Researcher: The target is a RimJ/RimL family protein N-acetyltransferase from Paenibacillus: MLLSYHPMKIADAEKIVTWKYENEYAMYSFSESNEDIQEMMNGEYFSVLDEMERVVGFICCGESARVPGGTSIGLYQEEGYLDIGLGLDPVLTGQKIGSVFLKQSLAFLQNHFKSSQFRLVVATFNERAIKVYERTGFKRDKEFYSKVHDEDMLFISMKLEMGTPFYSVRKAWV

The starting nanobody, numbered sequentially rather than by an antibody scheme, is: DVQLVESGGGLVQPGGSLRLSCAASESISSFYSLAWYRQGPGEQRELVAVIYWTDYTYYADSVKGRFTISRDNAKNMVYLLMSNLRPEDTAVYYCNRGSKKPWGQGTQVTVSS

This is the structural model for those sequences.
């Protein structure tokens, strides 16, 4: 599956806000509100399309990927990491494409922003996502609480350092 | 926490040019992105242009080729150079990062003959 990445467009945002995650993952669902659409239109979001130009996911970076509980513990004072968030269409989450989606998303971000160091935050109950991140090389970092709908939720930060990217000159020694 | 103050708006004829300025209360070199938004009468606020910490830029289709976003880290300033202005560019223009509240006062741009 070859994915393409585009600055978020309002038609794609309108589709994404209708996505419903079930059970414990319902906390990841948008509210279909105009405020959620306006956030996705803030310049820090990208829609992810398949070869048939269907929206299969989104990614975000920077301020939009940050979580208040992380700010409270000083997580974001450690500079040099691009903060990222990712979302896959609920219909696709059980089809083992999470690794492909993540790897292509990282390649896009590395090429687009010239970053090789990434940081994300994930709720600790989301064992499926954590396993995908670990298989891709993310390492667990810090646990912290952040409020979701007025309740404390436990999160973990994870970090990835990918080696020298295509835009950097790598010297071979020995 | 960070205050962003917009200025440079005014009345301009169609086809004219105007430069908007955004002054930040803190160093902008630490920001992931800064963006210009606009809101016309009775309309929703919409993204106009973004500049990222890597100096990569993004423009809404309606302004692409006519507007240029830039920054000056030494002066803590972000600019929007608007060229070939049209009546539909009439709006209050806002500077912001990541759509975070509170929004500034904005600066009015009016394109009218």
């Amino acid at each position: 599956m070859l994915l393409s990445y585009h600055p978020m467009k309002i038609a794609d945002a309108e589709k994404i806000v209708t996505w419903k995650y079930e059970n414990e993952y319902a906390m990841y669902s948008f509210s279909e509100s105009n405020e959620d659409i306006q956030e996705m239109m803030n310049g820090e979001y990208f829609s992810v399309l398949d070869e048939m130009e269907r929206v299969v996911g989104f990614i975000c970076c920077g301020e939009s990927a940050r979580v208040p509980g992380g700010t409270s513990i000083g997580l974001y004072q450690e500079e040099g990491y691009l903060d990222i968030g990712l979302g896959l269409d609920p219909v696709l989450t059980g089809q083992k494409i999470g690794s492909v989606f993540l790897k292509q998303s990282l390649a896009f971000l590395q090429n687009h922003f010239k970053s090789s160091q990434f940081r994300l935050v994930v709720a600790t109950f989301n064992e499926r996502a954590i396993k995908v991140y670990e298989r891709t090389g993310f390492k667990r970092d810090k646990e912290f609480y952040s409020k979701v709908h007025d309740e404390d939720m436990l999160f973990i930060s994870m970090k990835l350092e990918m080696g020298t990217p295509f835009y950097s000159v790598r010297k071979a020694w020995v | 926490d960070v205050q962003l103050v917009e200025s440079g708006g005014g009345l301009v004829q169609p086809g004219g040019s105007l430069r908007l300025s955004c002054a930040a209360s803190e160093s902008i070199s630490s920001f992931y992105s800064l963006a210009w938004y606009r809101q016309g009468p009775g309309e929703q606020r919409e993204l106009v242009a973004v500049i990222y910490w890597t100096d990569y830029t993004y423009y809404a289709d309606s302004v692409k080729g006519r507007f240029t976003i830039s920054r000056d880290n030494a002066k803590n300033m972000v600019y929007l150079l608007m060229s070939n202005l049209r009546p539909e560019d009439t709006a209050v223009y806002y500077c912001n990062r990541g759509s975070k509240k509170p929004w500034g006062q904005g600066t009015q741009v009016t394109v009218s003959s």

How does it sit?

Modeller: All structures and binding outcomes here are computed, with no measurements behind them. In CDR1, Tyr32 lies against target Gly62 and Leu82, and Ser33 hydrogen-bonds to target Glu44. CDR2 gathers Tyr52, Trp53 and Thr54 around target Phe113. Framework Tyr37 and Leu47 meet target Asn42, while CDR3's Lys100 forms a salt bridge with target Glu63.

Researcher: What happens with S33R in CDR1 and G98N in CDR3?

Modeller: Predicted binding is far weaker, so the starting design remains the template, the best so far. Binder Ser33 bonds to target Glu44, and binder Gly98 grazes target Asn42 and Glu44. Larger side chains may crowd this spot, but the candidate has no reliable pose to confirm that.

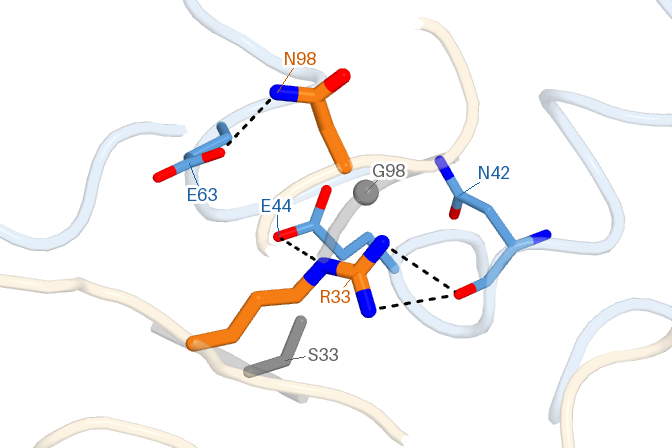
S33R and G98N, with old side chains gray, new ones orange, and target Asn42, Glu44 and Glu63 blue. Throughout, dashed lines are the polar contacts of just the one model drawn; the discussion ignores those that don't recur across predictions.

Researcher: And Y32F, Y52F and K100R, one mutation in each CDR?

Modeller: This candidate comes out ahead in the prediction and becomes the template. Without its hydroxyl, binder residue 32 loses hydrogen bonds to target Tyr81 and Asp83, but nestles among target Glu44, Cys61, Gly62, Leu82 and Phe113, a partly hydrophobic patch that plausibly suits a plain ring. Binder Phe52 keeps touching target Phe113 but cannot bond to the target's Gly43 backbone. Binder Arg100 trades the bridge to target Glu63 for one to Glu39, and hydrogen-bonds to target Ser64. No mutation can be credited alone.

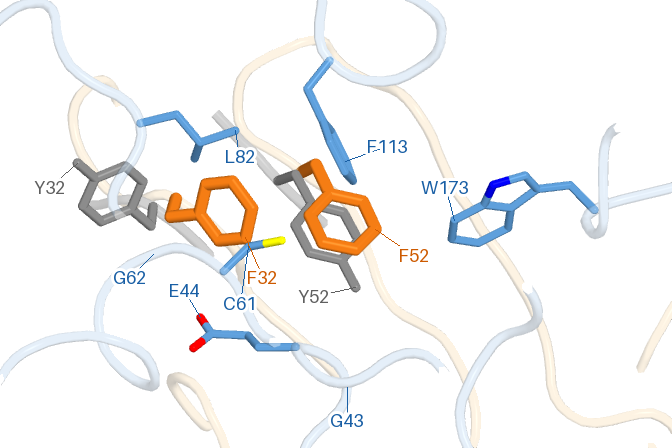
Y32F and Y52F beside target Gly43, Glu44, Leu82 and Phe113.

Researcher: What about F52Y with S99R in CDR3?

Modeller: Computed binding goes up sharply, and both mutations enter the template. Binder Tyr52 regains its bond to the target's Gly43 backbone and rests against target Gly43 and Phe46 as well as Phe113. Binder Arg99 reaches target Gln38, where serine lay against target Asn42. Restoring a hydroxyl that has a ready partner may help, though its effect cannot be separated from the arginine's.

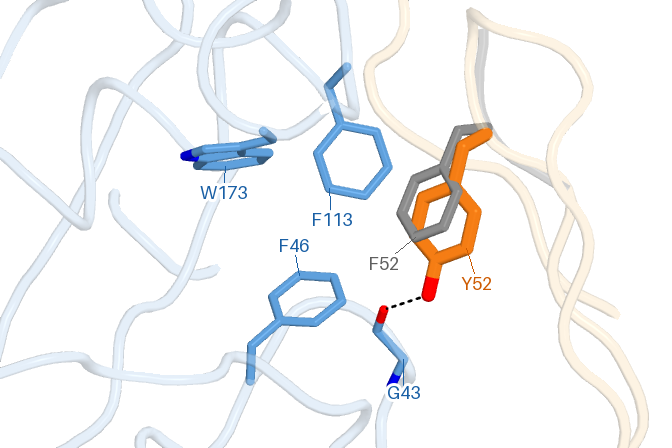
F52Y with target Gly43, Phe46, Phe113 and Trp173.

Researcher: How do Y56I in CDR2 and G98R fare?

Modeller: They underperform badly in silico and are dropped. Binder Ile56 touches target His112, as tyrosine did. Binder Arg98 gains a salt bridge to target Glu63 but loses glycine's backbone hydrogen bond to target Asn42, while binder Leu47 and Tyr52 lose some packing. The added bulk may disturb the fit more than the charge pair repays.

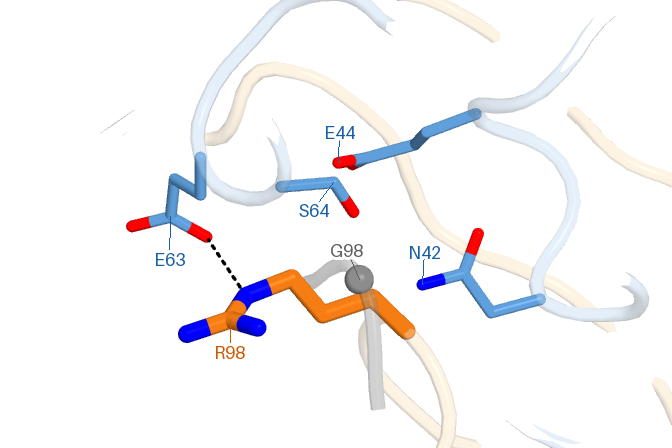
G98R among target Asn42, Glu44, Glu63 and Ser64.

Researcher: What do T54G and Y58F do in CDR2?

Modeller: Predicted binding is about unchanged, and the template stays. Binder Gly54 only skims target Phe113 and Lys114, which threonine leaned on, while binder Phe58 retains tyrosine's contact with target Pro7. Neither the threonine side chain nor that tyrosine's hydroxyl appears essential.

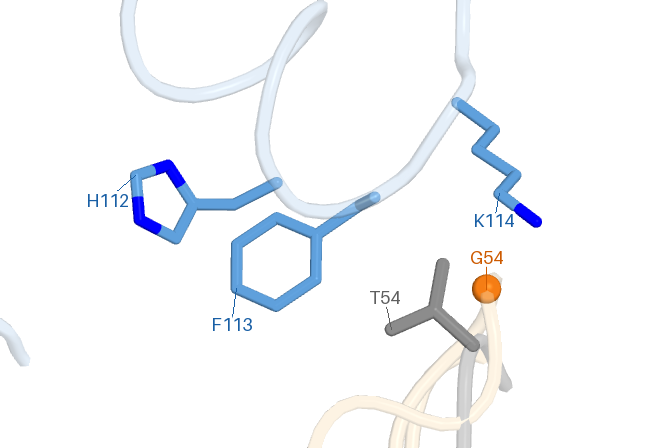
T54G near target His112, Phe113 and Lys114.

Researcher: And V50T with Y56L, also in CDR2?

Modeller: The candidate comes out roughly level in the prediction and is not kept. Binder residue 50 only brushes target Gly43 either way. Binder Leu56 rests on target Phe113 instead of His112, perhaps an even exchange.

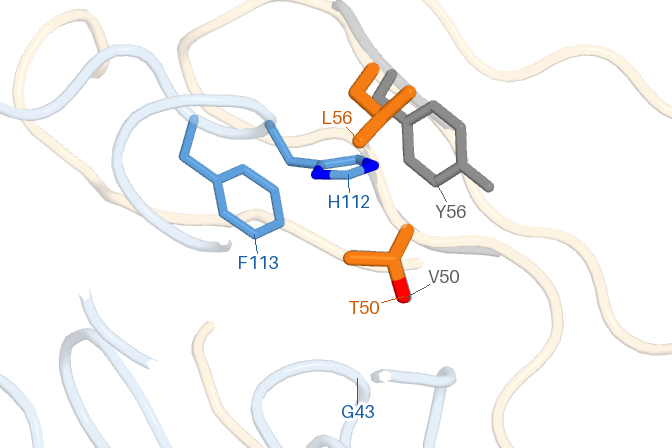
Y56L and V50T with target Gly43, His112 and Phe113.

Researcher: What about T54S and Y56S?

Modeller: This pair outperforms the template in silico and is carried forward. Binder Ser54 keeps threonine's contacts with target Phe113 and Lys114 and adds a hydrogen bond to the target's His112 backbone. Binder Ser56 largely gives up the ring's contact with that histidine. Smaller side chains may let the loop settle into a better bonding position.

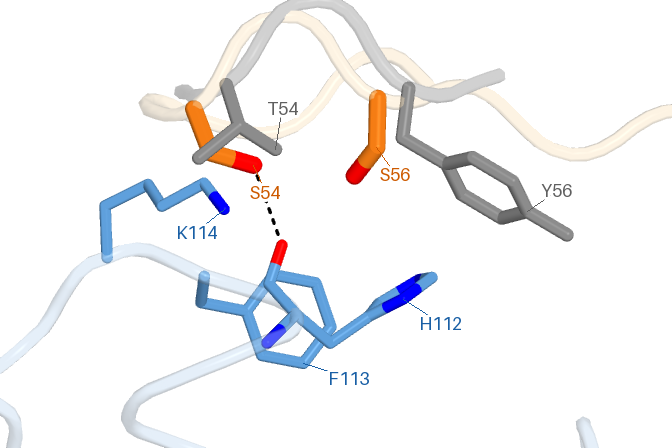
T54S and Y56S beside target His112, Phe113 and Lys114.

Researcher: How does a candidate with F32A, S33T and G98S do?

Modeller: It is expected to be a much weaker binder and is set aside. No dependable pose emerges. Alanine removes the binder ring lying against target Leu82 and Phe113, a plausible cost, but the other mutations could also upset bonds to target Glu44 and Asn42.

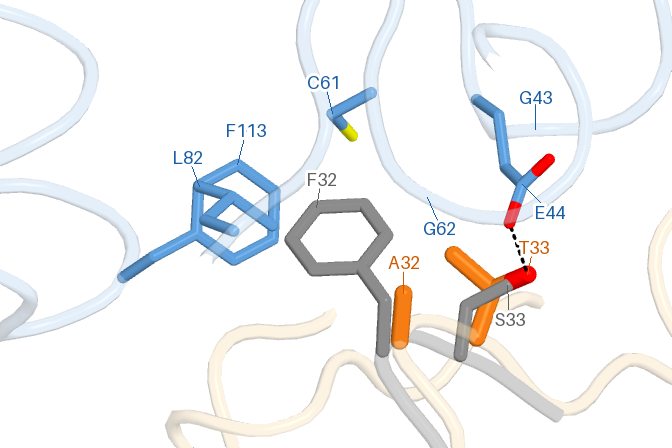
F32A and S33T with target Glu44, Gly62, Leu82 and Phe113.

Researcher: And S33T with Y52H?

Modeller: Computed binding goes down steeply, so the template holds. Binder Thr33 and His52 preserve the hydrogen bonds to target Glu44 and Gly43, respectively. However, the smaller, more polar histidine misses target Phe46, and binder Leu47 and Arg97 lose packing against target Asn42 and Glu63. Keeping the hydrogen bonds seems insufficient when the surrounding fit loosens.

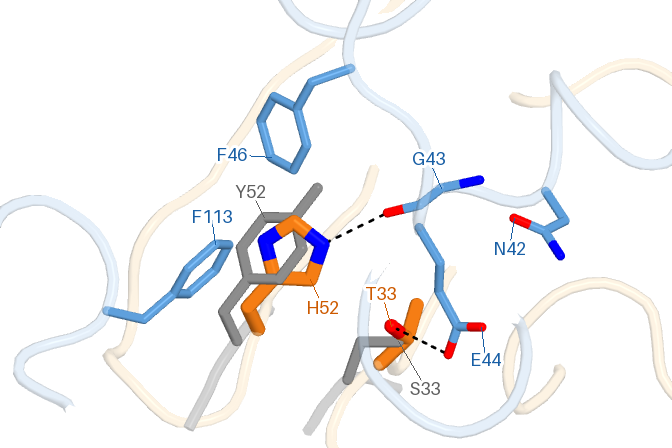
Y52H and S33T near target Gly43, Glu44, Phe46 and Phe113.

Researcher: What follows from Y52I, W53L and R100Y?

Modeller: The candidate falls far behind in the prediction and is discarded, with no trustworthy placement. In the template, binder Tyr52 and Trp53 both touch target Phe113 and hydrogen-bond to the target backbone, bonds that aliphatic side chains cannot make. Binder Tyr100 also lacks the charge to pair with target Glu39. Any of these losses could matter.

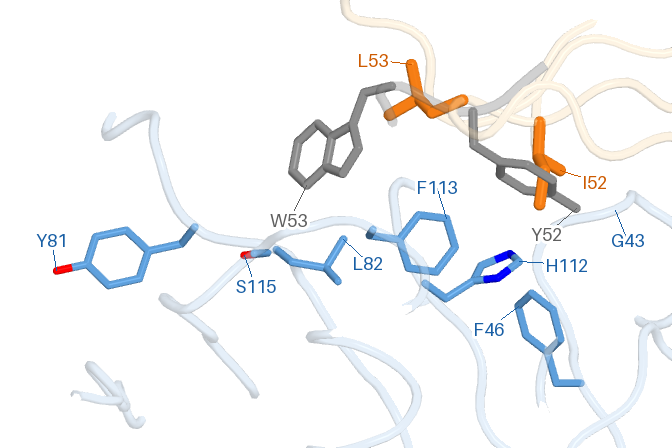
Y52I and W53L with target Gly43, Phe46, Leu82 and Phe113.

Researcher: What about F32R, Y52W and R100K?

Modeller: Predicted binding is much weaker, leaving the template unchanged. The pose is too uncertain to read. I infer that binder Arg32 brings charge to the patch around target Leu82, and that binder Trp52 may be too large beside target Gly43 and Phe46. Lysine might also miss arginine's partner, target Glu39.

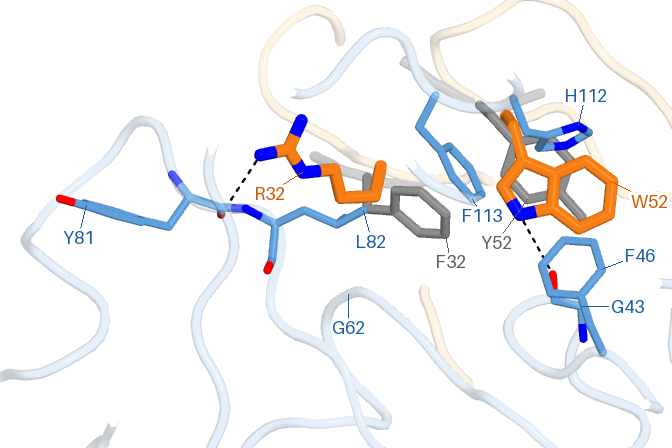
F32R and Y52W among target Gly43, Phe46, Leu82 and Phe113.

Researcher: And S33Y with V50I?

Modeller: They underperform by a wide margin in silico, and neither is kept. Both enlarge binder side chains, one bonded to target Glu44 and the other just reaching target Gly43. Crowding is plausible, but there is no credible pose to show it.

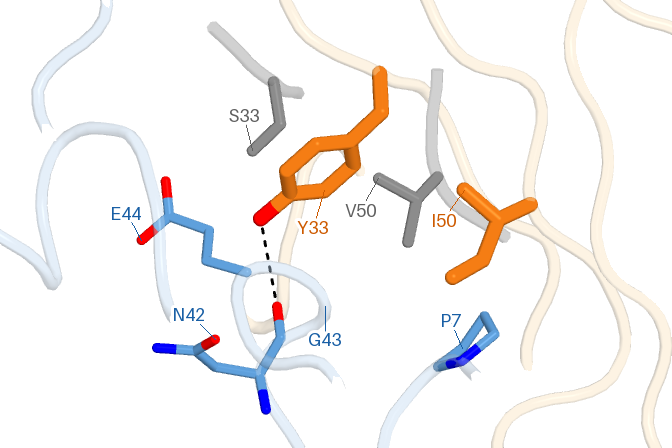
S33Y and V50I near target Pro7, Asn42, Gly43 and Glu44.

Researcher: How do W53E and R100K compare?

Modeller: Computed binding goes far down, and the template stands. Binder Glu53 finds no lasting contact, whereas tryptophan covered target Leu82 and Phe113 and bonded to the latter's backbone. A carboxylate is probably a poor match for that greasy surface. Binder Lys100 also shifts the salt bridge from target Glu39 to Glu63, so the cost may be shared.

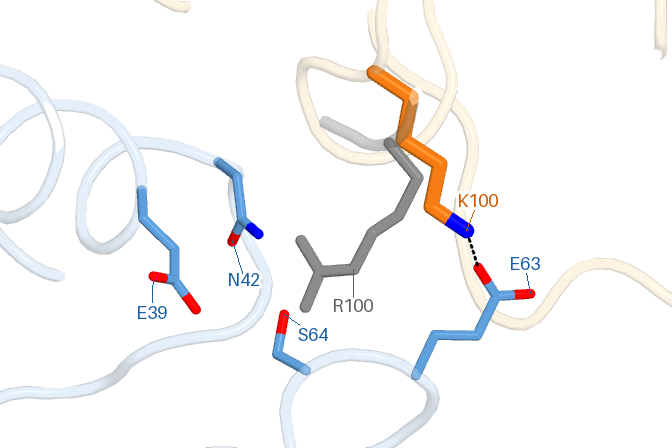
R100K with target Glu39, Asn42, Glu63 and Ser64.

Researcher: What happens with F32S and S54T?

Modeller: This candidate comes out far behind in the prediction and is not adopted. Binder Ser32 hydrogen-bonds to target Glu44 and Glu63 but abandons target Cys61, Leu82 and Phe113. Binder Thr54 loses serine's bond to the target's His112 backbone, although binder Ser56 picks one up. The new polar contacts apparently do not make up for the lost packing.

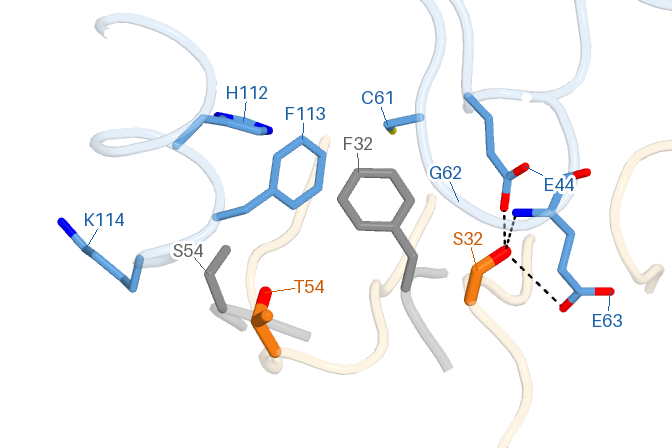
F32S and S54T beside target Glu44, Glu63, His112 and Phe113.

Researcher: And F32V, G98Q and R100N?

Modeller: A far weaker binder is expected, so the template is retained. Without a reliable pose, the reasons are tentative: binder Val32 offers less surface to target Leu82 and Phe113, binder Gln98 adds bulk beside target Asn42, and binder Asn100 cannot form a salt bridge with target Glu39.

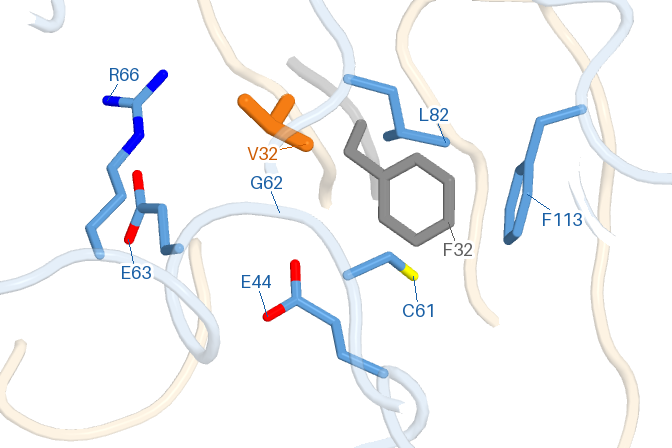
F32V with target Glu44, Cys61, Gly62, Leu82 and Phe113.

Researcher: Which design is best overall?

Modeller: The one carrying Y32F, T54S, Y56S, S99R and K100R, with binder Tyr52 restored. Its modelled interface is confident, and its predicted binding is far stronger than the starting design's: DVQLVESGGGLVQPGGSLRLSCAASESISSFFSLAWYRQGPGEQRELVAVIYWSDSTYYADSVKGRFTISRDNAKNMVYLLMSNLRPEDTAVYYCNRGRRKPWGQGTQVTVSS

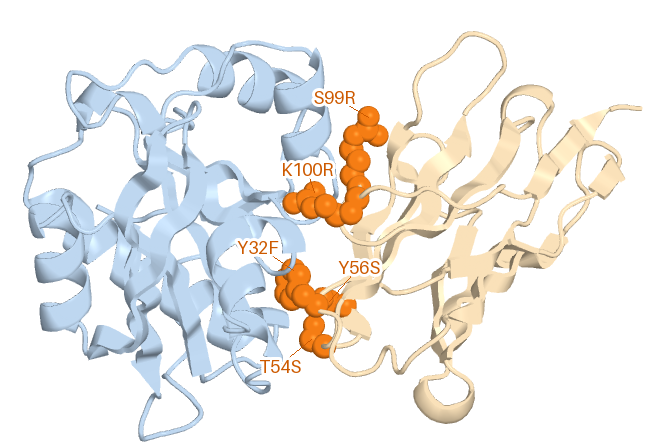
The final complex, with the target pale blue, the binder pale orange, and side chains differing from the start as orange spheres.

Researcher: What does this target want from a binder?

Modeller: Mutations always come in groups here, so individual preferences are inferred. The predictions favor an aromatic cluster around target Phe113: binder Phe32 for broad packing, with binder Tyr52 and Trp53 also bonding to the target backbone. They favor small binder residues nearby, with Ser33 facing target Glu44, Ser54 facing target His112 and Gly98 facing target Asn42. In CDR3, they favor Arg100 paired with target Glu39 and Arg99 lying along target Gln38.

Binder position 56 appears tolerant, and position 58 accepts phenylalanine or tyrosine. The predictions argue against shrinking or charging the aromatic cluster, enlarging binder positions 33 and 98, or giving up close packing for extra polar contacts.